# Nanobody variants against a DUF6970 protein

The target is a DUF6970 domain-containing protein from Cytophagales.

Target sequence: MRTYLTFIILIGLTSPGCKSDTISKGTPECIVSMINQIKSQDKWSPPAKVFSYSYKGQLVYFIPQRCCDIPSILLDEQCHIVCSPDGGISGGGDGKCTDFFASRREEKLIWQDSR

Starting nanobody: QVQLVESGGGLVQPGGSLRLSCAASGFSSPMFASYSMGWFRQAPGQGLEAVAAINAINGNTYYADSVKGRFTISRDNSKNTLYLQMNSLRAEDTAVYYCAAAFLFDSTRASDYSYWGQGTLVTVSS

This is the structural model for those sequences.
Amino acid sequence: MRTYLTFIILIGLTSPGCKSDTISKGTPECIVSMINQIKSQDKWSPPAKVFSYSYKGQLVYFIPQRCCDIPSILLDEQCHIVCSPDGGISGGGDGKCTDFFASRREEKLIWQDSR
Amino acid sequence: QVQLVESGGGLVQPGGSLRLSCAASGFSSPMFASYSMGWFRQAPGQGLEAVAAINAINGNTYYADSVKGRFTISRDNSKNTLYLQMNSLRAEDTAVYYCAAAFLFDSTRASDYSYWGQGTLVTVSS
């Protein structure tokens, strides 16, 4: 079987007055694509969120840890994995950015799963 | 556009070995490393079966019980390539093998993978 899934970026469109699942304007296409992937999965526990921060002078995107020992994820603007700040079996992520929570600034909610 | 192309399939005798490759292209510079990758197979008259997967976040691997100890999944992110080394092949391994990609999170469910190759046929026969 050969299955080609066209990668269609489907931004949750909002008209004026409808805000619940709005992805923040200016979000990189790869982050938008990631959000759409999450929306196609069963709802996470806890519900998924995506934040942006300034971290060491760099704009980064943070996805909090979730149930079943799945660690948090920190991405750069090109969606490269920077680190896992916390979570996972140990609760401490991958150990590569232990200063993230103390050093992060300019928190912005990019999107949250309101399902 | 993202594209996955499998190669390395063919006819092999029981007990033999094959190495499958999956060449990935169209990932933004160098986003391939952010994709969890999997191998699936489909034997005649059956659905897709997850064979092996490698997690983008922590590198952990999954293997179906039927292939544990015989198959090894690996990747080379500098070459945008996924591999499946298949040793001690059996007639039951005869299938079309597909490479698949999912952003960040691997799964044994085919529906969780966003990109798929066209498949490569492996035939294990005397």

Every structure and outcome here is a computed prediction, with nothing measured in a lab.

## Mutant 1

Problem: How do the binder swaps Phe105 to Arg and Arg109 to Asn, both in CDR3, affect the bound state?

Solution: It is predicted to be destabilised, so the starting design remains the baseline. Phe105 rests against target Trp44 and Ile73, Arg109 has no lasting partner, and the mutant cannot be placed reliably. A charge may suit this hydrophobic patch poorly, though neither swap is tested alone.

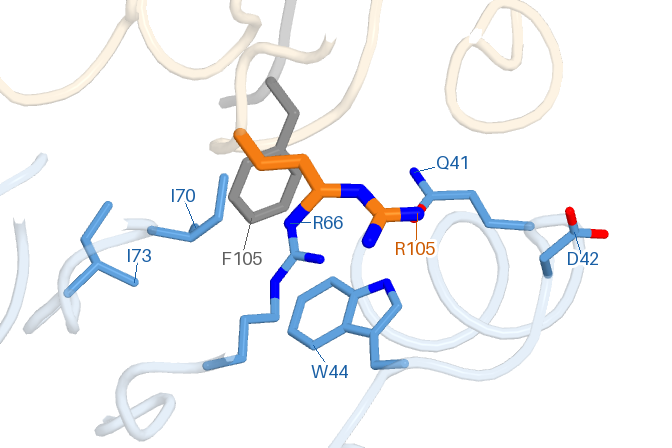
Binder Phe105 to Arg near target Trp44 and Ile73, with the old side chain gray, the new one orange and target residues blue. Only one of the repeated predictions is pictured each time, with dashes for its possible hydrogen bonds; the discussion ignores those that don't recur across predictions.

## Mutant 2

Problem: Rate binder Ser34 to Arg, in CDR1, as positive, negative or null for affinity.

Solution: Negative, by prediction. Ser34 hydrogen-bonds to the backbone of target Cys79, whereas the mutant has no dependable binding position. Arginine is probably too long to replace a small hydroxyl there.

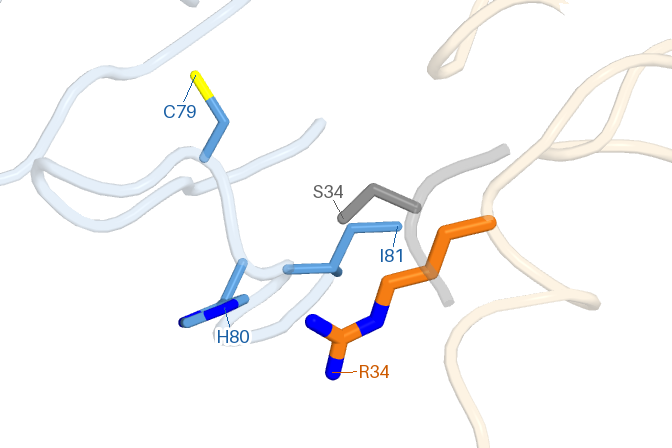
Binder Ser34 to Arg beside target Cys79, His80 and Ile81.

## Mutant 3

Problem: True or false: Leu104 to Tyr, in CDR3, makes the nanobody a weaker binder.

Solution: True, its predicted binding weakens. Leu104 nestles among target Met34, Ile73 and Ile81. No convincing complex emerges with tyrosine, whose rigid, polar-tipped ring may fit these nonpolar neighbours badly.

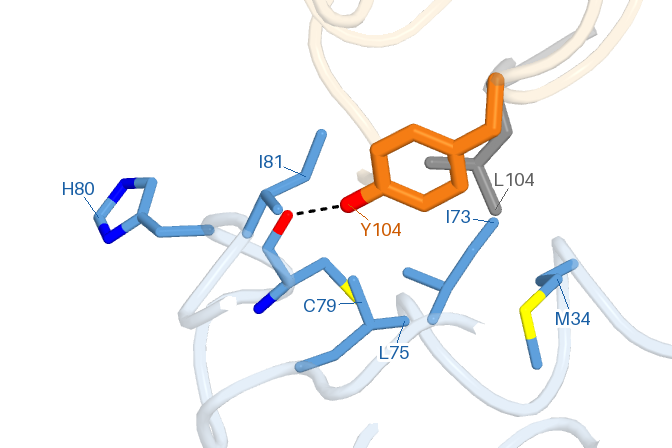
Binder Leu104 to Tyr among target Met34, Ile73 and Ile81.

## Mutant 4

Problem: Is binding preserved with Phe105 to Gln and Tyr113 to Phe in the binder's CDR3?

Solution: No, it is predicted to fall. The ring that meets target Trp44 and Ile73 is gone, and the binder's placement is uncertain. Binder Tyr113 has no persistent contact, making the polar glutamine the likelier, though unproven, cause.

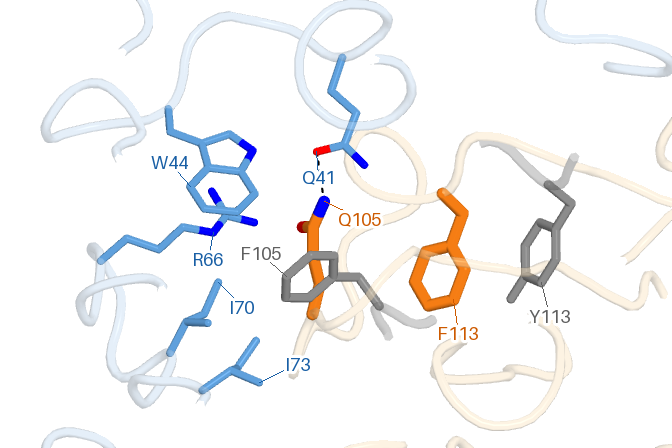
Binder Phe105 to Gln and Tyr113 to Phe, with target Trp44 and Ile73.

## Mutant 5

Problem: Does binder Pro30 to Gly, in CDR1, strengthen or weaken the complex?

Solution: It greatly strengthens the modelled complex and becomes the baseline. Pro30 leans on target His80, which glycine only brushes, but binder Ser34 gains a hydrogen bond to the backbone of target Ile81. Removing proline's backbone constraint may let the loop settle better.

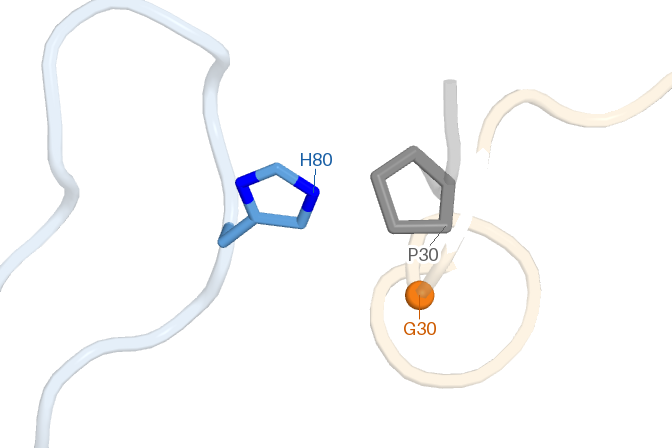
Binder Pro30 to Gly beside target His80.

## Mutant 6

Problem: How would you characterise the impact of binder Phe105 to Val on the bound state?

Solution: The modelled state is strongly destabilised. In this baseline, Phe105 touches target Met34, Ile38, Trp44 and Ile73. Valine yields no reliable arrangement and, although hydrophobic, is probably too short to span that patch.

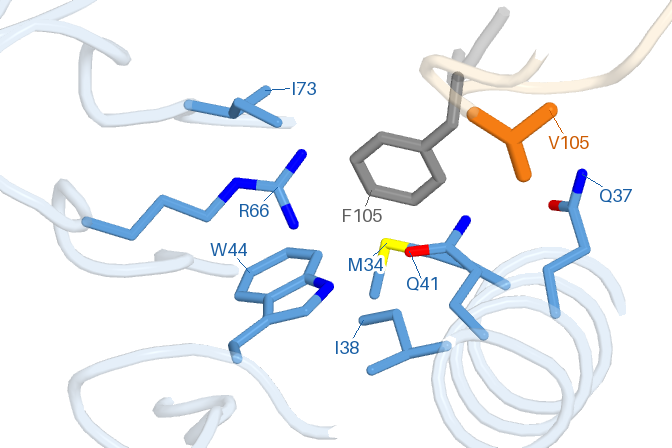
Binder Phe105 to Val, overlaid on the baseline pose near target Met34 and Trp44.

## Mutant 7

Problem: Is binder Phe105 to Ile positive, negative or null for affinity?

Solution: Strongly negative, by prediction. Isoleucine is larger than valine, yet this mutant also lacks a trustworthy pose. The patch around target Trp44 seems to prefer a broad aromatic face to a branched chain.

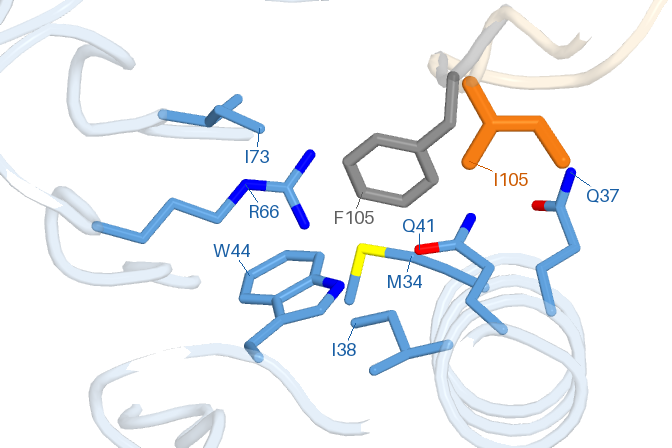
Binder Phe105 to Ile, overlaid on the baseline pose near target Ile38 and Trp44.

## Mutant 8

Problem: True or false: Ala33 to Asp in CDR1, with Phe103 to Leu in CDR3, weakens the nanobody's binding.

Solution: True, and the predicted loss is large. Ala33 grazes target Ile81, while Phe103 lies against target Met34 and Cys79. The mutant's contacts cannot be assigned. A charge near nonpolar surface, the missing ring, or both could be responsible.

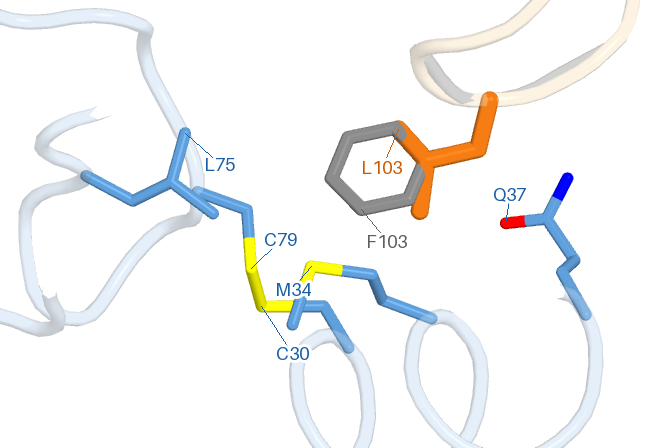
Binder Phe103 to Leu, overlaid on the baseline pose near target Met34 and Cys79.

## Mutant 9

Problem: Is binding preserved in the binder's Phe105 to Asn variant?

Solution: No, it is expected to drop sharply. No clear binding position emerges, and a small polar amide presumably cannot replace the ring against target Met34, Ile38, Trp44 and Ile73.

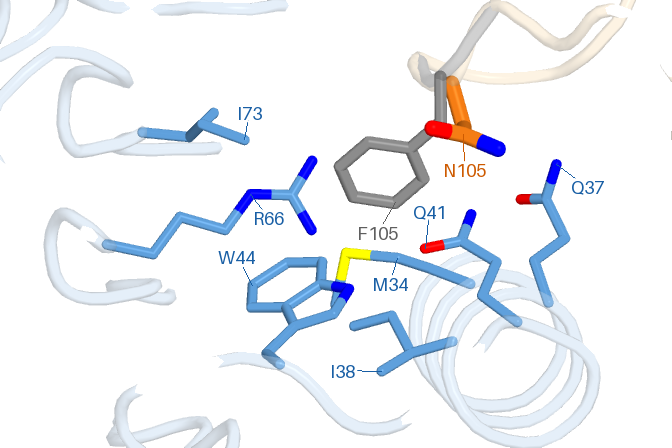
Binder Phe105 to Asn, overlaid on the baseline pose near target Trp44 and Ile73.

## Mutant 10

Problem: Does binder Met31 to Trp, in CDR1, strengthen or weaken the complex?

Solution: It greatly weakens the predicted complex. Flexible Met31 lies along target Cys79 and His80. The mutant cannot be positioned with confidence, suggesting that a bulky, rigid indole does not fit there.

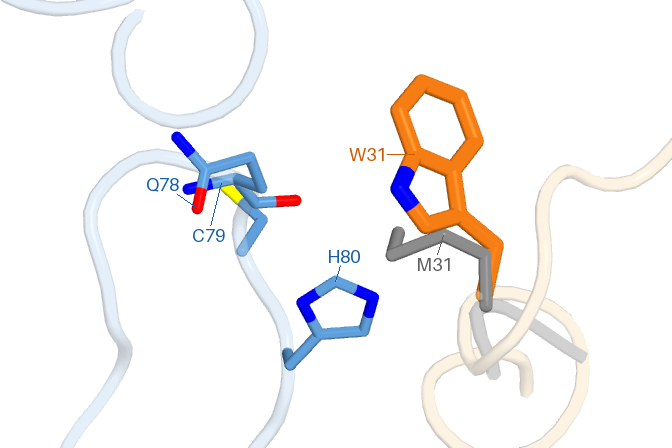
Binder Met31 to Trp, overlaid on the baseline pose near target Cys79 and His80.

## Mutant 11

Problem: What does binder Asn60 to Arg, in CDR2, do to the bound state?

Solution: It stabilises the modelled state and joins the baseline. Asn60 has no regular partner, while the longer arginine just reaches target Cys68. Binder Phe105 also picks up target Gln37. These modest changes do not clearly explain the gain.

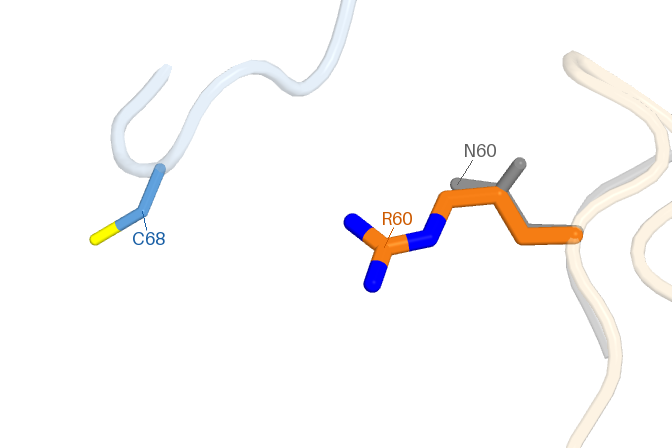
Binder Asn60 to Arg near target Cys68.

## Mutant 12

Problem: Rate binder Leu104 to Ile plus Phe105 to Tyr as positive, negative or null for affinity.

Solution: Positive, by prediction, and both are carried forward. Ile104 keeps target Ile81 but gives up Met34 and Leu75. Tyr105 keeps target Trp44, trading the ring's other partners for Ile70. Elsewhere, binder Ile57 gains target Pro71, binder Phe103 gains target Leu75, and binder Arg109 forms a salt bridge with target Asp42. The benefit may come from this wider resettling.

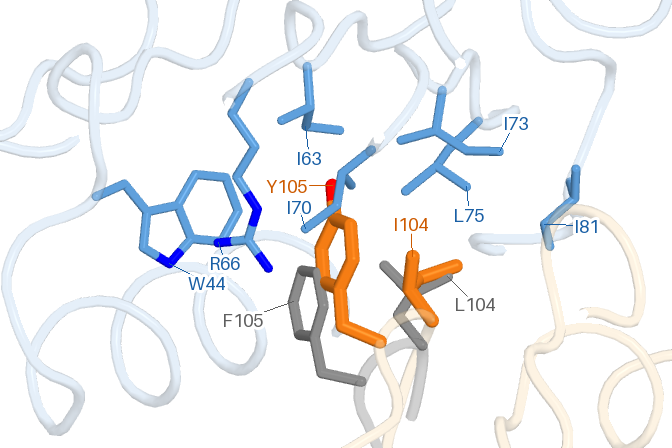
Binder Leu104 to Ile and Phe105 to Tyr, with target Trp44, Ile70 and Ile81.

## Mutant 13

Problem: True or false: returning binder Tyr105 to Phe weakens binding.

Solution: True, computed binding weakens. The ring leaves target Ile70 for Met34, Ile38 and Ile73, keeping Trp44. Binder Phe103 loses target Leu75, and binder Asp112 loses target Gln41. Alongside binder Ile104, the hydroxyl therefore appears useful, perhaps by altering how the loop sits.

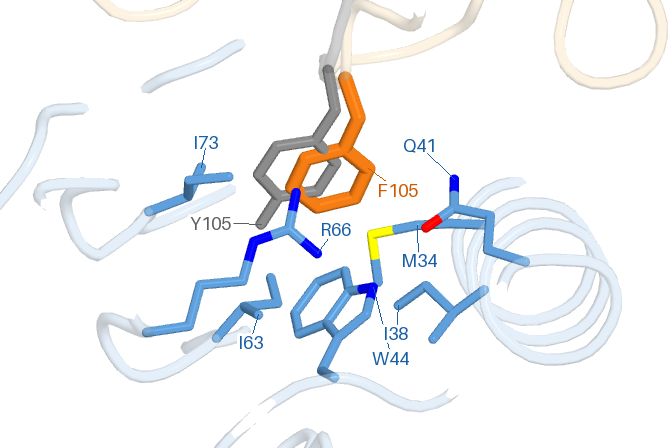
Binder Tyr105 to Phe among target Met34, Ile38, Trp44 and Ile73.

## Mutant 14

Problem: Is binding preserved with the binder swaps Met31 to Gly and Ser34 to Thr?

Solution: No, predicted binding is much reduced. Glycine gives up methionine's packing against target Cys79 and His80. Threonine loses serine's hydrogen bond and only skims target Cys79, His80 and Ile81. Binder Ile104 gains target Leu75, but binder Ile57 loses target Pro71. Either swap could be loosening CDR1's hold.

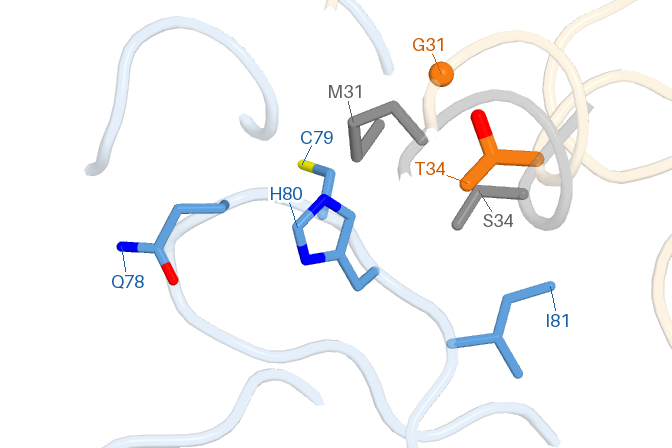
Binder Met31 to Gly and Ser34 to Thr beside target Cys79, His80 and Ile81.

## Mutant 15

Problem: Does binder Ile57 to Val, in CDR2, strengthen or weaken the complex?

Solution: It weakens the modelled complex. Isoleucine spans target Pro71 and Ile73, whereas valine, one carbon smaller, reaches only Ile73. The lost hydrophobic contact is the likely cost.

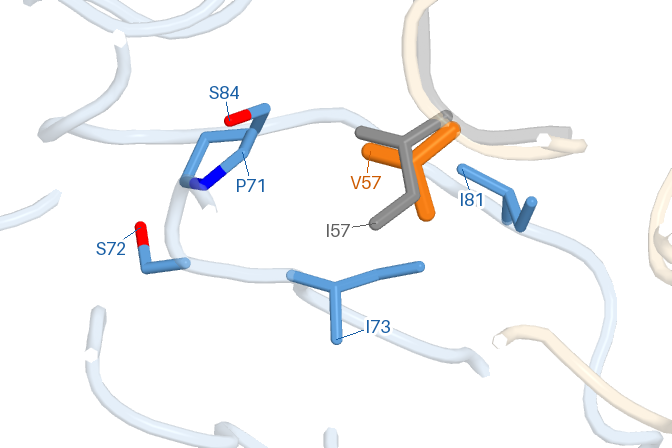
Binder Ile57 to Val near target Pro71 and Ile73.

## Mutant 16

Problem: How would you characterise the impact of binder Tyr105 to Trp on the bound state?

Solution: It is predicted to be stabilised, giving a new baseline. Tyrosine meets target Trp44 and Ile70, while tryptophan spreads across target Met34, Ile38, Trp44, Ile63 and Arg66. Binder Arg60 gains target Ile89, although binder Asp112 loses target Gln41. The larger aromatic face probably fills this site more completely.

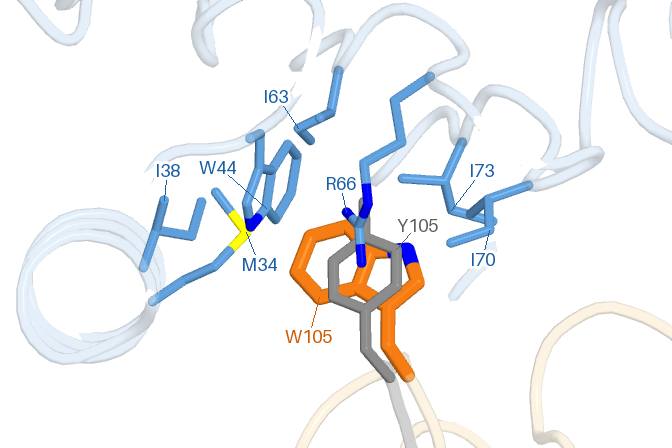
Binder Tyr105 to Trp among target Met34, Ile38, Trp44, Ile63 and Arg66.

## Mutant 17

Problem: Rate binder Met31 to Ile as positive, negative or null for affinity.

Solution: Roughly null, by prediction, so the baseline keeps methionine. Isoleucine retains target His80 but loses Cys79, while binder Asp112 regains target Gln41. A similarly sized hydrophobic side chain seems tolerated.

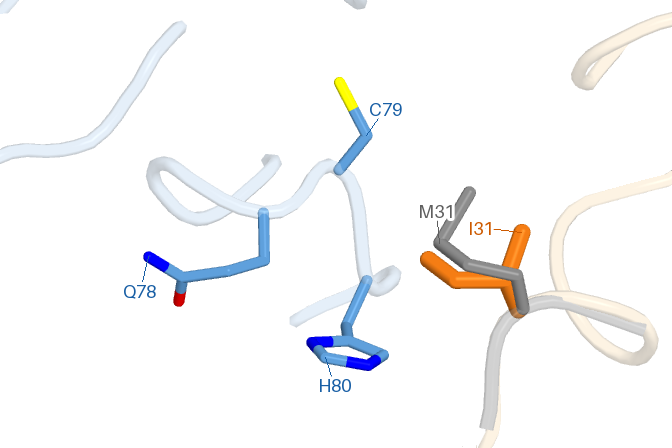
Binder Met31 to Ile beside target Cys79 and His80.

## Mutant 18

Problem: True or false: Phe103 to Asn with Trp105 to Met makes the nanobody a weaker binder.

Solution: True, it is predicted to be far weaker. Phe103 covers target Met34, Leu75 and Cys79, and Trp105 fills the site around target Trp44. Without both rings, no credible complex emerges. Lost aromatic packing is the probable cause, though each swap's share is unknown.

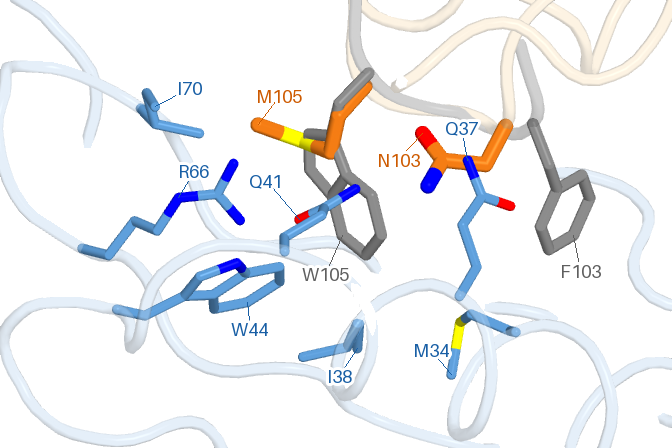
Binder Phe103 to Asn and Trp105 to Met, overlaid on the baseline pose near target Met34 and Trp44.

## What this target wants from a binder

The best design is mutant 16, predicted to bind far better than the start. Its net swaps are Pro30 to Gly, Asn60 to Arg, Leu104 to Ile and Phe105 to Trp.

Final nanobody: QVQLVESGGGLVQPGGSLRLSCAASGFSSGMFASYSMGWFRQAPGQGLEAVAAINAINGRTYYADSVKGRFTISRDNSKNTLYLQMNSLRAEDTAVYYCAAAFIWDSTRASDYSYWGQGTLVTVSS

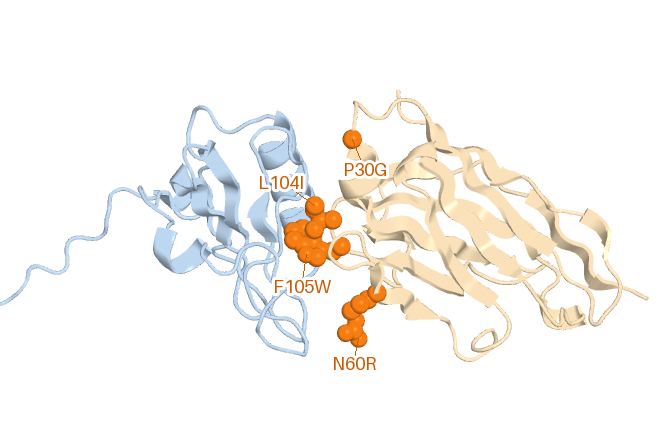
The whole final complex, with the target pale blue, the binder pale orange and side chains that differ from the start as orange spheres.

The predictions favour a hydrophobic CDR3 core. Binder position 105 does best with a large aromatic against the target's Trp44 patch: alongside binder Ile104, tryptophan leads tyrosine, which leads phenylalanine. Binder position 104 suits an aliphatic side chain against target Ile81. Binder Phe103 seems worth keeping, though it is never swapped alone.

In the binder's CDR1, they favour flexible glycine at 30, a medium hydrophobic residue at 31, and serine at 34 to hydrogen-bond with the target backbone. In CDR2, they prefer isoleucine at 57 and arginine at 60. Binder Arg109 adds a salt bridge to target Asp42, whose separate value is untested.

In the binder, the predictions argue against small, branched or non-aromatic polar residues at 105, extra bulk at 31, 34 or 104, and a shorter side chain at 57.